Replacements in an antibody Fv against a rosid lactate/malate dehydrogenase N-terminal domain-containing protein

Target sequence: MCSQEEETKSWKKLINIAVSGAAGMISNHLLFKLAAGEVFGPDQPIALKLLGSERSFQALEGVAMELEDSLFPLLREVSIGIDPYDVFQDVEWALLIGAKP

Starting Fv, with VH and VL each numbered sequentially: VH: EVQLVESGGDLVKPGGSLKLSCAASGFTDDYYWMSWVRQTPDKRLEWVATISLRSTYIYYPDTVKGRFTISRDNAKNTLYLQMSSLKSEDTAMYYCTRLEELGGGALLVMDYWGQGTSVTVSS VL: NIMMTQSPSSLAVSAGEKVTMNCKSSQSVLESKIGINALAWYQQKPGQSPKLLIYWASTRYSGVPDRFTGSGSGTDFTLTISSVQTEDLAVYYCHQDFSATSSTFGGGTKLEIK

Folding the sequences together gives this model.
């Protein structure tokens, strides 16, 4: 009996990653690379927190649904953050995309 | 061009109330986080209140919490500060400020300030 | 609450001279996860409202001349004007916005031109 327990024994501890600017077209490519294990490794489960603003919330919802529909085995959770004072709570990594001068 | 114009400043007695307004223009189809910042007669700057684009997040320092209420009417592009239980230390020039979301929403910065409206609390 | 201390409180220099002013916070304003300091500098000319000069400790706001340089990290920050112009007569404020309930300004440094 091949079970999920055998699969999870080979997985590293889950890490939480915040990604700012997640509603942009350039960030979509990075998000899919992260979910596919191309950044932190093929045995590193991740949770993504998509950072944006109240104005980008609907676009972020669309990105989250696209990621979830792709069924990446490493991607365990997708959530959305829109309060800049809370965005870095409970994450191990943060990546800034399209930071403006 | 972005413009912020405050109004409603006045001379009031201690314990009194006052409502300030800030008319915003030049925000082409966008809403922004907004703040009130005051400058006391000794030229010190003090943050007073912050409100998010759709009023979901509202923050105050302890010095005014419970006495001041920030609000906005996005249909009129107007920011408000309702002040009550006014004290002499509330005497200041009150500025409204626009906060730009930088780093993809990770940081807020006061990129535009109005000209200010003067509030004097004196018996 | 994070206290911000600026020094000196005032200084006077001749046009063309280099000016350095300091800002110190009572706690770190560095968001270590992304390496960004929640620290800005504002210029207030006589009779005017403040204007943004520098954000993230060292990034010049749009339209700010190259002679203005911000530096530092964590708790100690510096604003430098490499060759002061007569229009730089102002009070300069540092500002931190690290947490939602603590947004504080330094006491200001008044720059005068001899």
């Amino acid at each position: 009996m091949c079970s999920q327990e055998e699969e999870t024994k080979s997985w590293k501890k889950l890490i939480n990653i915040a990604v700012s600017g997640a509603a942009g077209m350039i960030s979509n490519h990075l998000l899919f690379k992260l979910a596919a294990g191309e950044v932190f490794g093929p045995d590193q489960p991740i949770a993504l927190k998509l950072l944006g603003s109240e104005r980008s919330f609907q676009a972020l919802e669309g990105v989250a649904m696209e990621l979830e529909d792709s069924l990446f085995p490493l991607l365990r959770e997708v959530s959305i953050g829109i309060d800049p004072y809370d965005v870095f709570q409970d994450v191990e990594w943060a990546l800034l995309i399209g930071a403006k001068p | 061009e972005v413009q912020l114009v405050e109004s409603g400043g006045d001379l009031v007695k201690p314990g009194g109330s006052l409502k300030l307004s800030c008319a915003a223009s030049g925000f082409t189809d966008d809403y922004y986080w907004m703040s009130w910042v005051r400058q006391t007669p000794d030229k010190r700057l003090e943050w007073v209140a912050t409100i998010s684009l759709r009023s979901t997040y509202i923050y105050y320092p302890d010095t005014v919490k419970g006495r001041f209420t920030i609000s906005r009417d996005n249909a009129k592009n107007t920011l408000y500060l309702q002040m009550s239980s006014l004290k002499s230390e509330d005497t200041a020039m009150y500025y409204c400020t626009r906060l730009e979301e930088l780093g993809g929403g990770a940081l807020l910065v006061m990129d535009y300030w109005g000209q200010g409206t003067s509030v004097t609390v004196s018996s | 609450n994070i206290m911000m201390t600026q020094s000196p409180s005032s200084l006077a220099v001749s046009a063309g001279e280099k000016v350095t002013m300091n800002c110190k916070s009572s706690q770190s304003v560095l968001e270590s996860k992304i390496g960004i300091n929640a620290l800005a500098w504002y210029q207030q000319k006589p009779g005017q409202s403040p204007k943004l000069l520098i954000y993230w400790a060292s990034t010049r706001y749009s339209g700010v001349p190259d002679r203005f340089t911000g530096s530092g990290s964590g708790t100690d920050f510096t604003l430098t004007i490499s060759s002061v112009q007569t229009e730089d007569l102002a009070v300069y404020y540092c500002h931190q916005d690290f947490s939602a309930t603590s947004s504080t300004f330094g006491g200001g440094t008044k720059l005068e031109i001899k």

All structures and binding effects described here were predicted by computation, and none was measured in a laboratory.

The starting Fv served as the first template, the running best against which a variant was compared. The first variant combined VH Y57H with VL Y55M/A100G. VH Tyr57 had rested against target Ile82 and Asp83, VL Tyr55 had touched target Pro101 and hydrogen-bonded to its backbone, and VL Ala100 had met target Tyr85. The predicted effect on binding was detrimental, and the template was kept. The variant could not be placed reliably on the target. Each replacement removed side-chain bulk from a contact, but their shares in the loss could not be separated.

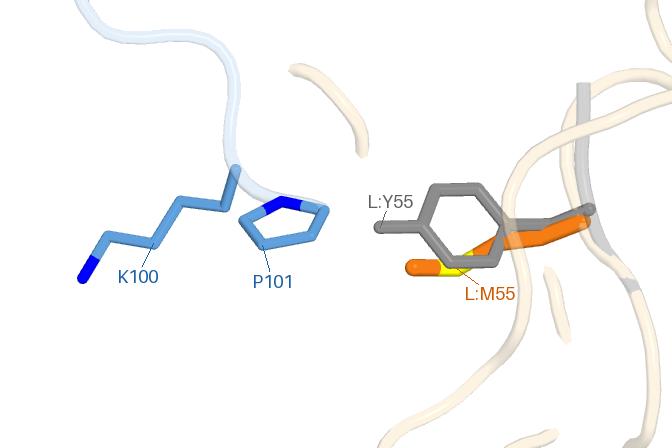
VL Y55M, laid onto the template's pose near target Lys100 and Pro101, with the old side chain gray, the new one orange and target residues blue. Dashes in these pictures mark polar contacts in a single prediction; some don't hold up in repeat predictions, and the text doesn't count them.

VL I34V shortened a CDR-L1 side chain that lay against target Phe88, Ala94 and Leu96. With it, the binder was predicted to hold the target about as firmly, so the template stood. Valine still reached Phe88 and Ala94 but not Leu96, and VL Tyr55 stopped packing against target Pro101. A slightly smaller branched side chain apparently covered enough of this hydrophobic patch.

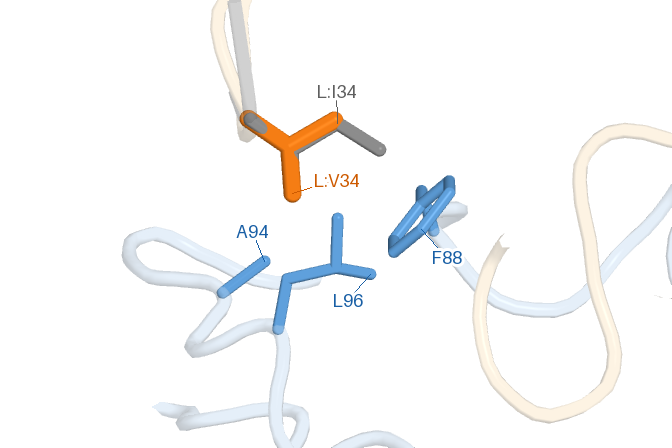
VL I34V with target Phe88, Ala94 and Leu96.

Next came VH R54D/L102I/A106L. In VH, Arg54 had lain against target Glu54 and formed a backbone hydrogen bond to it, Leu102 had no stable contact, and Ala106 had touched target Phe88. Predicted binding moved downward, and the variant was set aside. No dependable pose emerged. Aspartate may have been repelled by target Glu54, or leucine may have crowded the space beside Phe88.

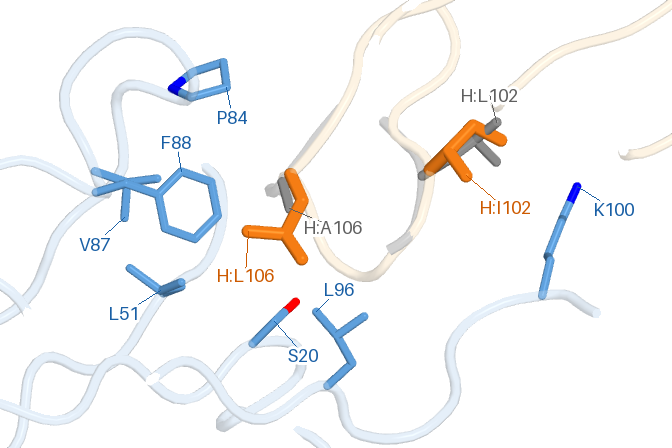
VH A106L and L102I, with target residues including Leu51, Phe88, Leu96 and Lys100.

VH L108S was paired with VL Y55W/S99L. VH Leu108 had packed against target Pro84 and Tyr85, VL Tyr55 had met target Pro101, and VL Ser99 had only grazed target Tyr85. The computed effect on binding was unfavorable, leaving the template unchanged. The binding geometry was uncertain. Serine offers little nonpolar surface to a proline and an aromatic ring, though the larger VL side chains could also have been responsible.

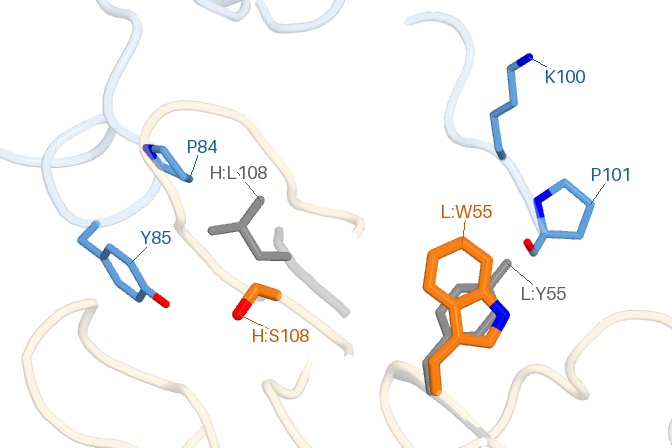
VL Y55W and VH L108S, laid onto the template's pose near target Pro84, Tyr85, Lys100 and Pro101.

VL I34W revisited the isoleucine that touched target Phe88, Ala94 and Leu96. With tryptophan there, the modelled binder held the target less firmly, and isoleucine stayed. No convincing arrangement of the complex was found. Since valine had been tolerated, the likely problem was shape: a broad, rigid indole may not fit where a compact aliphatic group did.

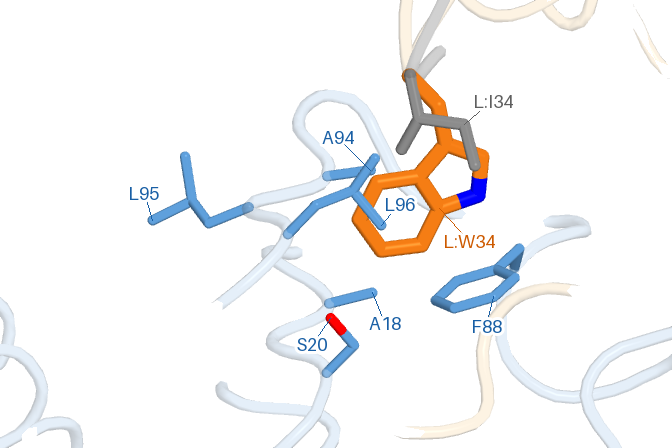
VL I34W with target residues including Phe88, Ala94 and Leu96.

VH G103I added a side chain in CDR-H3, where the glycine backbone had hydrogen-bonded to target Ser20. Predicted binding shifted in neither direction, and the template remained. Isoleucine reached target Leu96, but the Ser20 bond disappeared, as did the packing of VL Tyr55 against target Pro101. The gain and the losses may have cancelled.

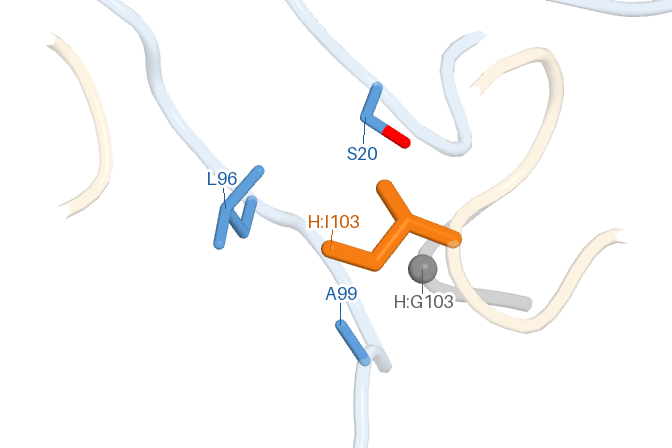
VH G103I with target Ser20, Leu96 and Ala99.

VH L53E/Y57D/L108Q made three bulky VH residues charged or more polar. Leu53 had lain against target Glu54 and Arg55, with a backbone hydrogen bond to the former. Tyr57 had covered target Ile82 and Asp83, and Leu108 had covered target Pro84 and Tyr85. The effect on predicted binding was detrimental, and none was adopted. The pose was unresolved. Plausibly, the variant both gave up nonpolar packing and brought carboxylates close to the target's own Glu54 and Asp83.

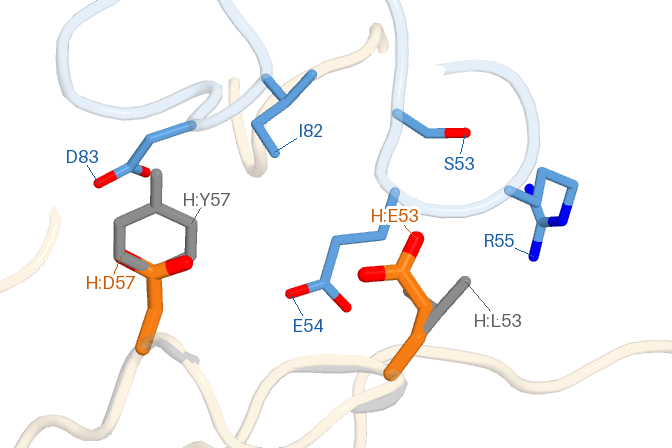
VH Y57D and L53E, laid onto the template's pose near target Glu54, Arg55, Ile82 and Asp83.

VH A106T enlarged the alanine beside target Phe88. With threonine, the binder was expected to hold the target about as firmly, and the template was retained. The Phe88 contact persisted, while packing lapsed between VH Arg54 and target Glu54 and between VL Tyr55 and target Pro101. The site seemed to accept a small branched residue without rewarding it.

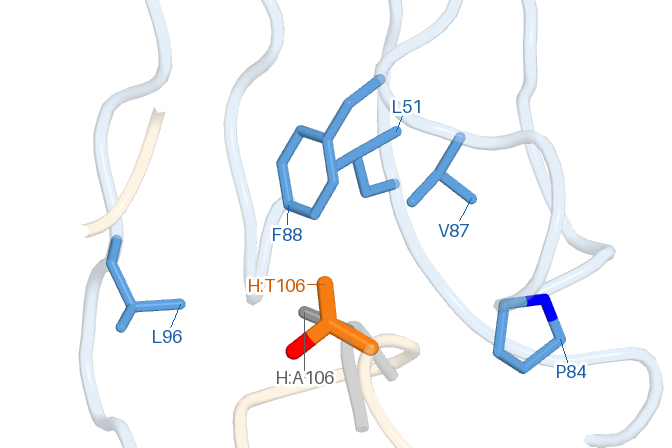
VH A106T with target Leu51, Pro84, Val87, Phe88 and Leu96.

VH Y31F removed the hydroxyl from a CDR-H1 residue that had a backbone hydrogen bond to target Arg55. Computed binding stayed about level, so the template did not change. That bond survived, suggesting that the hydroxyl had contributed little. Elsewhere, VH Leu102 gained a main-chain hydrogen bond with target Lys100, and VL Tyr55 again ceased to pack against target Pro101.

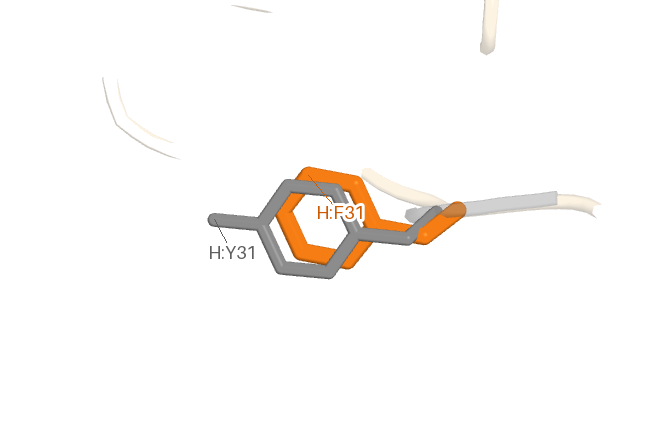
VH Y31F, with no target residue near enough to be drawn.

VH Y59D/E101K was combined with VL I34A. VH Tyr59 had hydrogen-bonded to target Asp83 and leaned on target Tyr85, VH Glu101 had formed a salt bridge with target Arg55, and VL Ile34 had covered the patch around target Phe88. The predicted effect on binding was adverse, and the variant was dropped. Its position on the target was ill defined. Any of the replacements could have contributed, since aspartate would face an acid, lysine would face an arginine, and alanine would cover little of the hydrophobic patch.

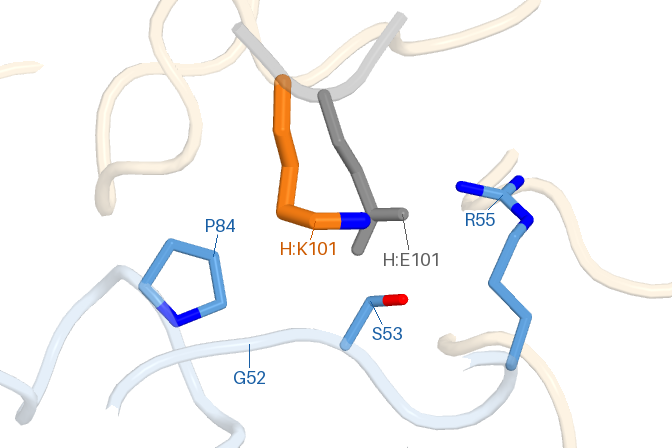
VH E101K, laid onto the template's pose near target Gly52, Ser53, Arg55 and Pro84.

VH G104M replaced a glycine that shared a main-chain hydrogen bond with target Gly21. With methionine, the modelled binder held the target much as before, and the template stood. The backbone bonded to target Ser20 instead, and VH Ala106 gained contact with target Pro84. VL Lys33 and Tyr55 lost their packing against target Val91 and Pro101, respectively. The loop seemed to adjust without the methionine side chain finding a partner.

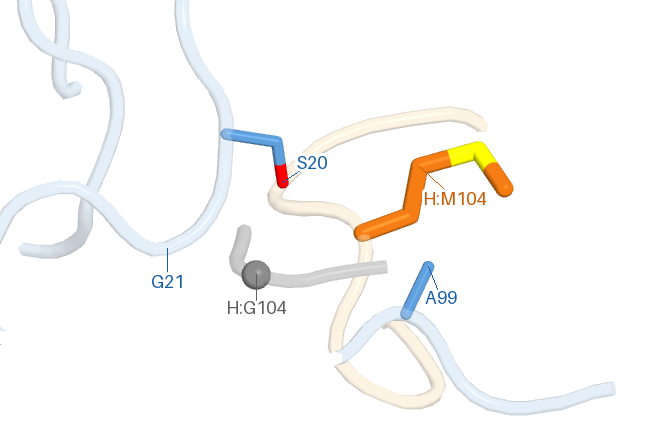
VH G104M with target Ser20, Gly21 and Ala99.

VH L102H changed a residue with no lasting target contact. Predicted binding moved neither up nor down appreciably, and leucine was kept. Histidine lay against target Pro101 and hydrogen-bonded to its backbone. That proline ends the target sequence and may be too mobile to anchor a binder, which would also explain why VL Tyr55 had repeatedly lost its packing there at no evident cost.

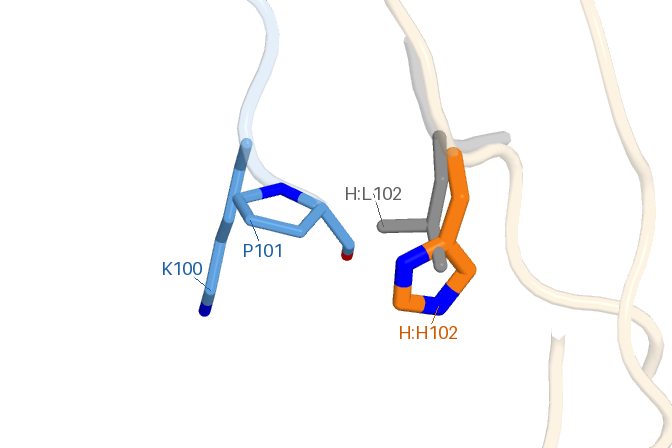
VH L102H with target Lys100 and Pro101.

VH R54Y replaced the CDR-H2 arginine that touched target Glu54 and hydrogen-bonded to it through the backbone. The predicted effect on binding was favorable, and this variant became the template. Tyrosine preserved both interactions and also packed against target Arg55. VH Glu101 and Leu102 gained contact with target Ser53 and Lys100, respectively, while VL Tyr55 lost its packing against target Pro101. A neutral ring probably suited this spot because it could lie along both charged side chains without repelling Arg55.

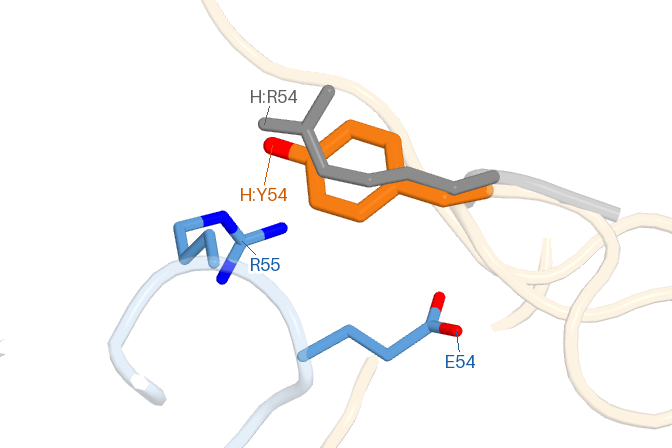
VH R54Y with target Glu54 and Arg55.

On this template, VH Y31D replaced the tyrosine whose link to target Arg55 ran through the backbone. With aspartate, the binder was predicted to hold the target more firmly, and the replacement was carried forward alongside R54Y. VH Asp31 packed against target Arg55, formed a salt bridge with it and hydrogen-bonded to target Ser53. Phenylalanine had made no clear difference here, so the gain likely came from a short, charged side chain engaging the arginine directly.

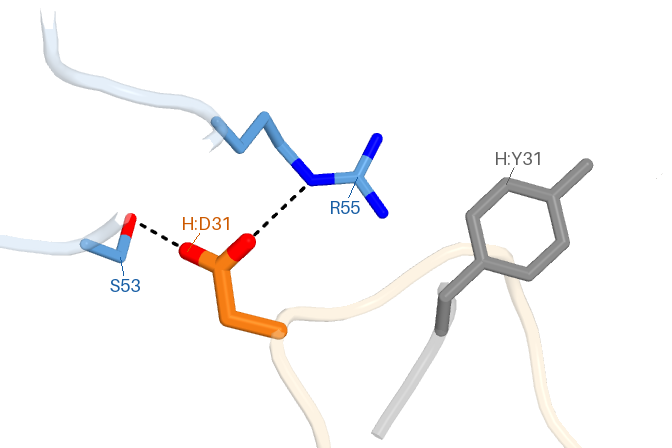
VH Y31D, with the old binder laid onto the new pose near target Ser53 and Arg55.

VH D29E was tried with VL D97H/A100T. VH Asp29 had only brushed target Arg55. VL Asp97 and Ala100 had both packed against target Tyr85, and the aspartate had also hydrogen-bonded to it. Predicted binding fell steeply, and the template was kept. No trustworthy pose was obtained. Larger side chains around Tyr85 may have crowded the ring and broken its hydrogen bond, although no replacement was isolated.

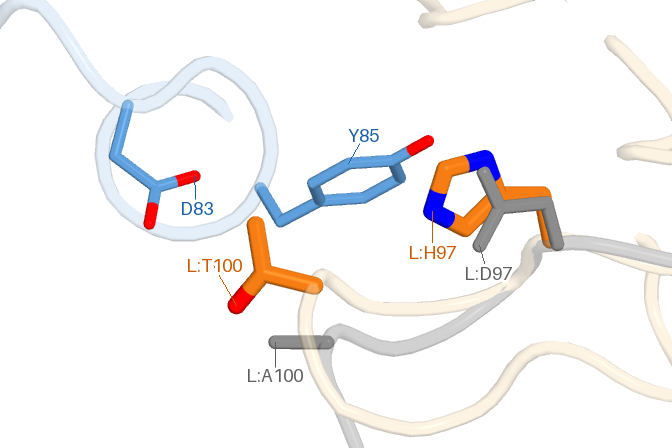
VL A100T and D97H with target Asp83 and Tyr85.

VH G103F was joined by VL E31Q/A38L. VH Gly103 had bonded through its backbone to target Ser20, VL Glu31 had lain against target Phe88, and VL Ala38 had no stable target contact. The computed effect on binding was strongly favorable, and all three replacements entered the template. VH Phe103 packed against target Leu96 in place of the Ser20 bond, VL Gln31 stayed on Phe88, and VL Leu38 made no steady contact either. VH Gly104 switched its main-chain hydrogen bond from target Gly21 to Ser53, while VH Ala106 and VL Lys33 lost packing against target Phe88 and Val91, respectively.

Isoleucine at VH 103 had also reached Leu96 without a predicted benefit, so that contact alone did not explain the gain. A broader aromatic surface, the removal of a charge beside Phe88, or indirect support of the loops by VL Leu38 might each have helped.

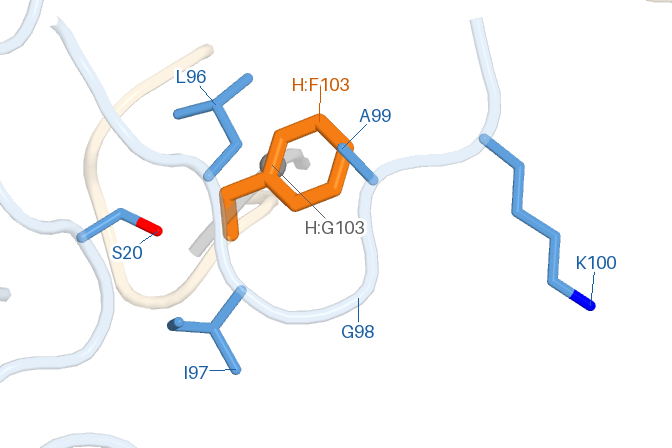
VH G103F with target Ser20 and Leu96 through Lys100.

VH S52K/L53F/S55D altered the CDR-H2 residues around target Glu54. VH Ser52 had hydrogen-bonded to it, VH Leu53 had bonded to it through the backbone and packed against both it and target Arg55, and VH Ser55 had scarcely reached it. With these replacements, the modelled binder held the target far less firmly, and the template was retained. The complex had no well-defined pose. Lysine complements glutamate in charge, but it and phenylalanine may have been too large for this close-fitting loop, and aspartate may have added repulsion.

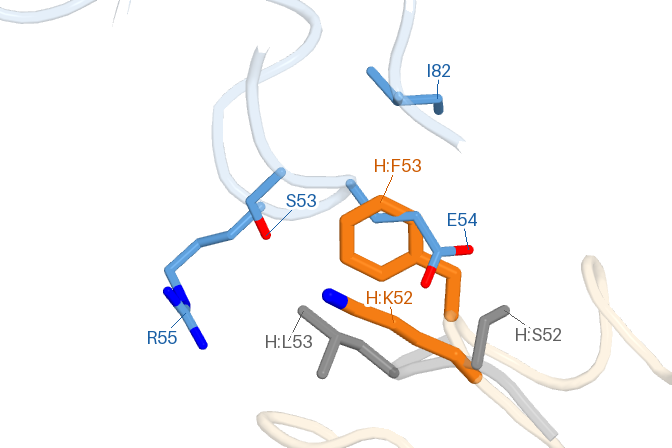
VH L53F and S52K, laid onto the template's pose near target Ser53, Glu54, Arg55 and Ile82.

VL D97S replaced the CDR-L3 aspartate that packed against and hydrogen-bonded to target Tyr85. Predicted binding declined, and aspartate stayed. Serine made only marginal contact with the tyrosine. This single replacement suggested that the reach and hydrogen-bond acceptance of the carboxylate mattered, and that a shorter polar group could not stand in for it.

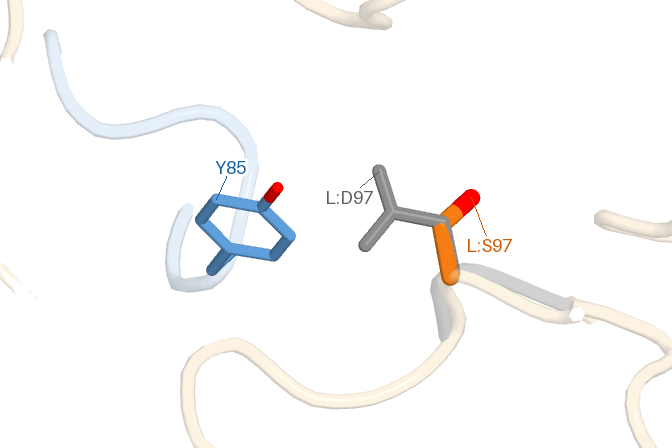
VL D97S with target Tyr85.

The best design overall carried VH Y31D/R54Y/G103F and VL E31Q/A38L. It was predicted to bind far better than the starting Fv, with a confidently modelled interface.

Final sequence: VH: EVQLVESGGDLVKPGGSLKLSCAASGFTDDDYWMSWVRQTPDKRLEWVATISLYSTYIYYPDTVKGRFTISRDNAKNTLYLQMSSLKSEDTAMYYCTRLEELFGGALLVMDYWGQGTSVTVSS VL: NIMMTQSPSSLAVSAGEKVTMNCKSSQSVLQSKIGINLLAWYQQKPGQSPKLLIYWASTRYSGVPDRFTGSGSGTDFTLTISSVQTEDLAVYYCHQDFSATSSTFGGGTKLEIK

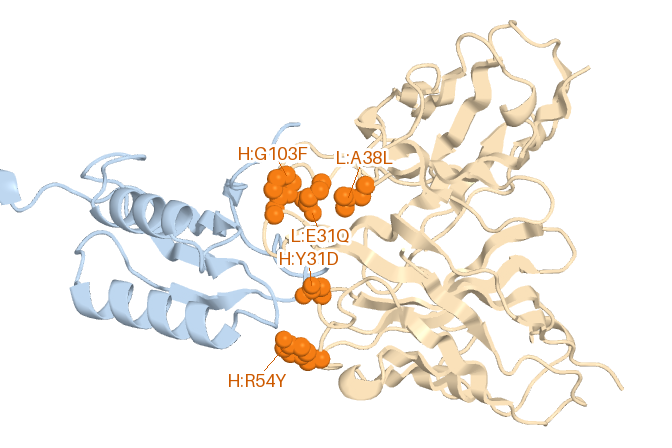
The whole final complex, with the target pale blue, the binder pale orange and side chains that differ from the start as orange spheres.

Taken together, the predictions favored a binder that engaged three parts of the target. At target Ser53, Glu54 and Arg55, they favored an acidic side chain at VH 31 to pair with the arginine and a neutral aromatic ring at VH 54, each supported by a single replacement. VH Ser52 and Thr56 supplied small hydrogen-bonding groups for Glu54, VH Leu53 added packing, and VH Glu101 and Gly104 bonded to Ser53.

Along target Ile82 to Tyr85, the favored design kept aromatic and aliphatic cover from VH Trp33, Tyr57, Tyr59 and Leu108 and from VL Ala100. VH Tyr59 hydrogen-bonded to Asp83, and VL Asp97, which serine could not replace without a predicted loss, did so to Tyr85. Around target Phe88 and Leu96, the predictions favored a compact branched residue at VL 34, together with the jointly introduced VH Phe103, VL Gln31 and VL Leu38. VL Lys33 bonded to the nearby target backbone.

The predictions argued against tryptophan at VL 34 and gave no reward for extra contact with target Pro101. Less directly, because the evidence came from combined replacements, they discouraged placing like charges near target Glu54, Arg55 or Asp83, crowding the residues around Glu54 and Tyr85, and trading the nonpolar cover of Pro84 and Tyr85 for polar side chains.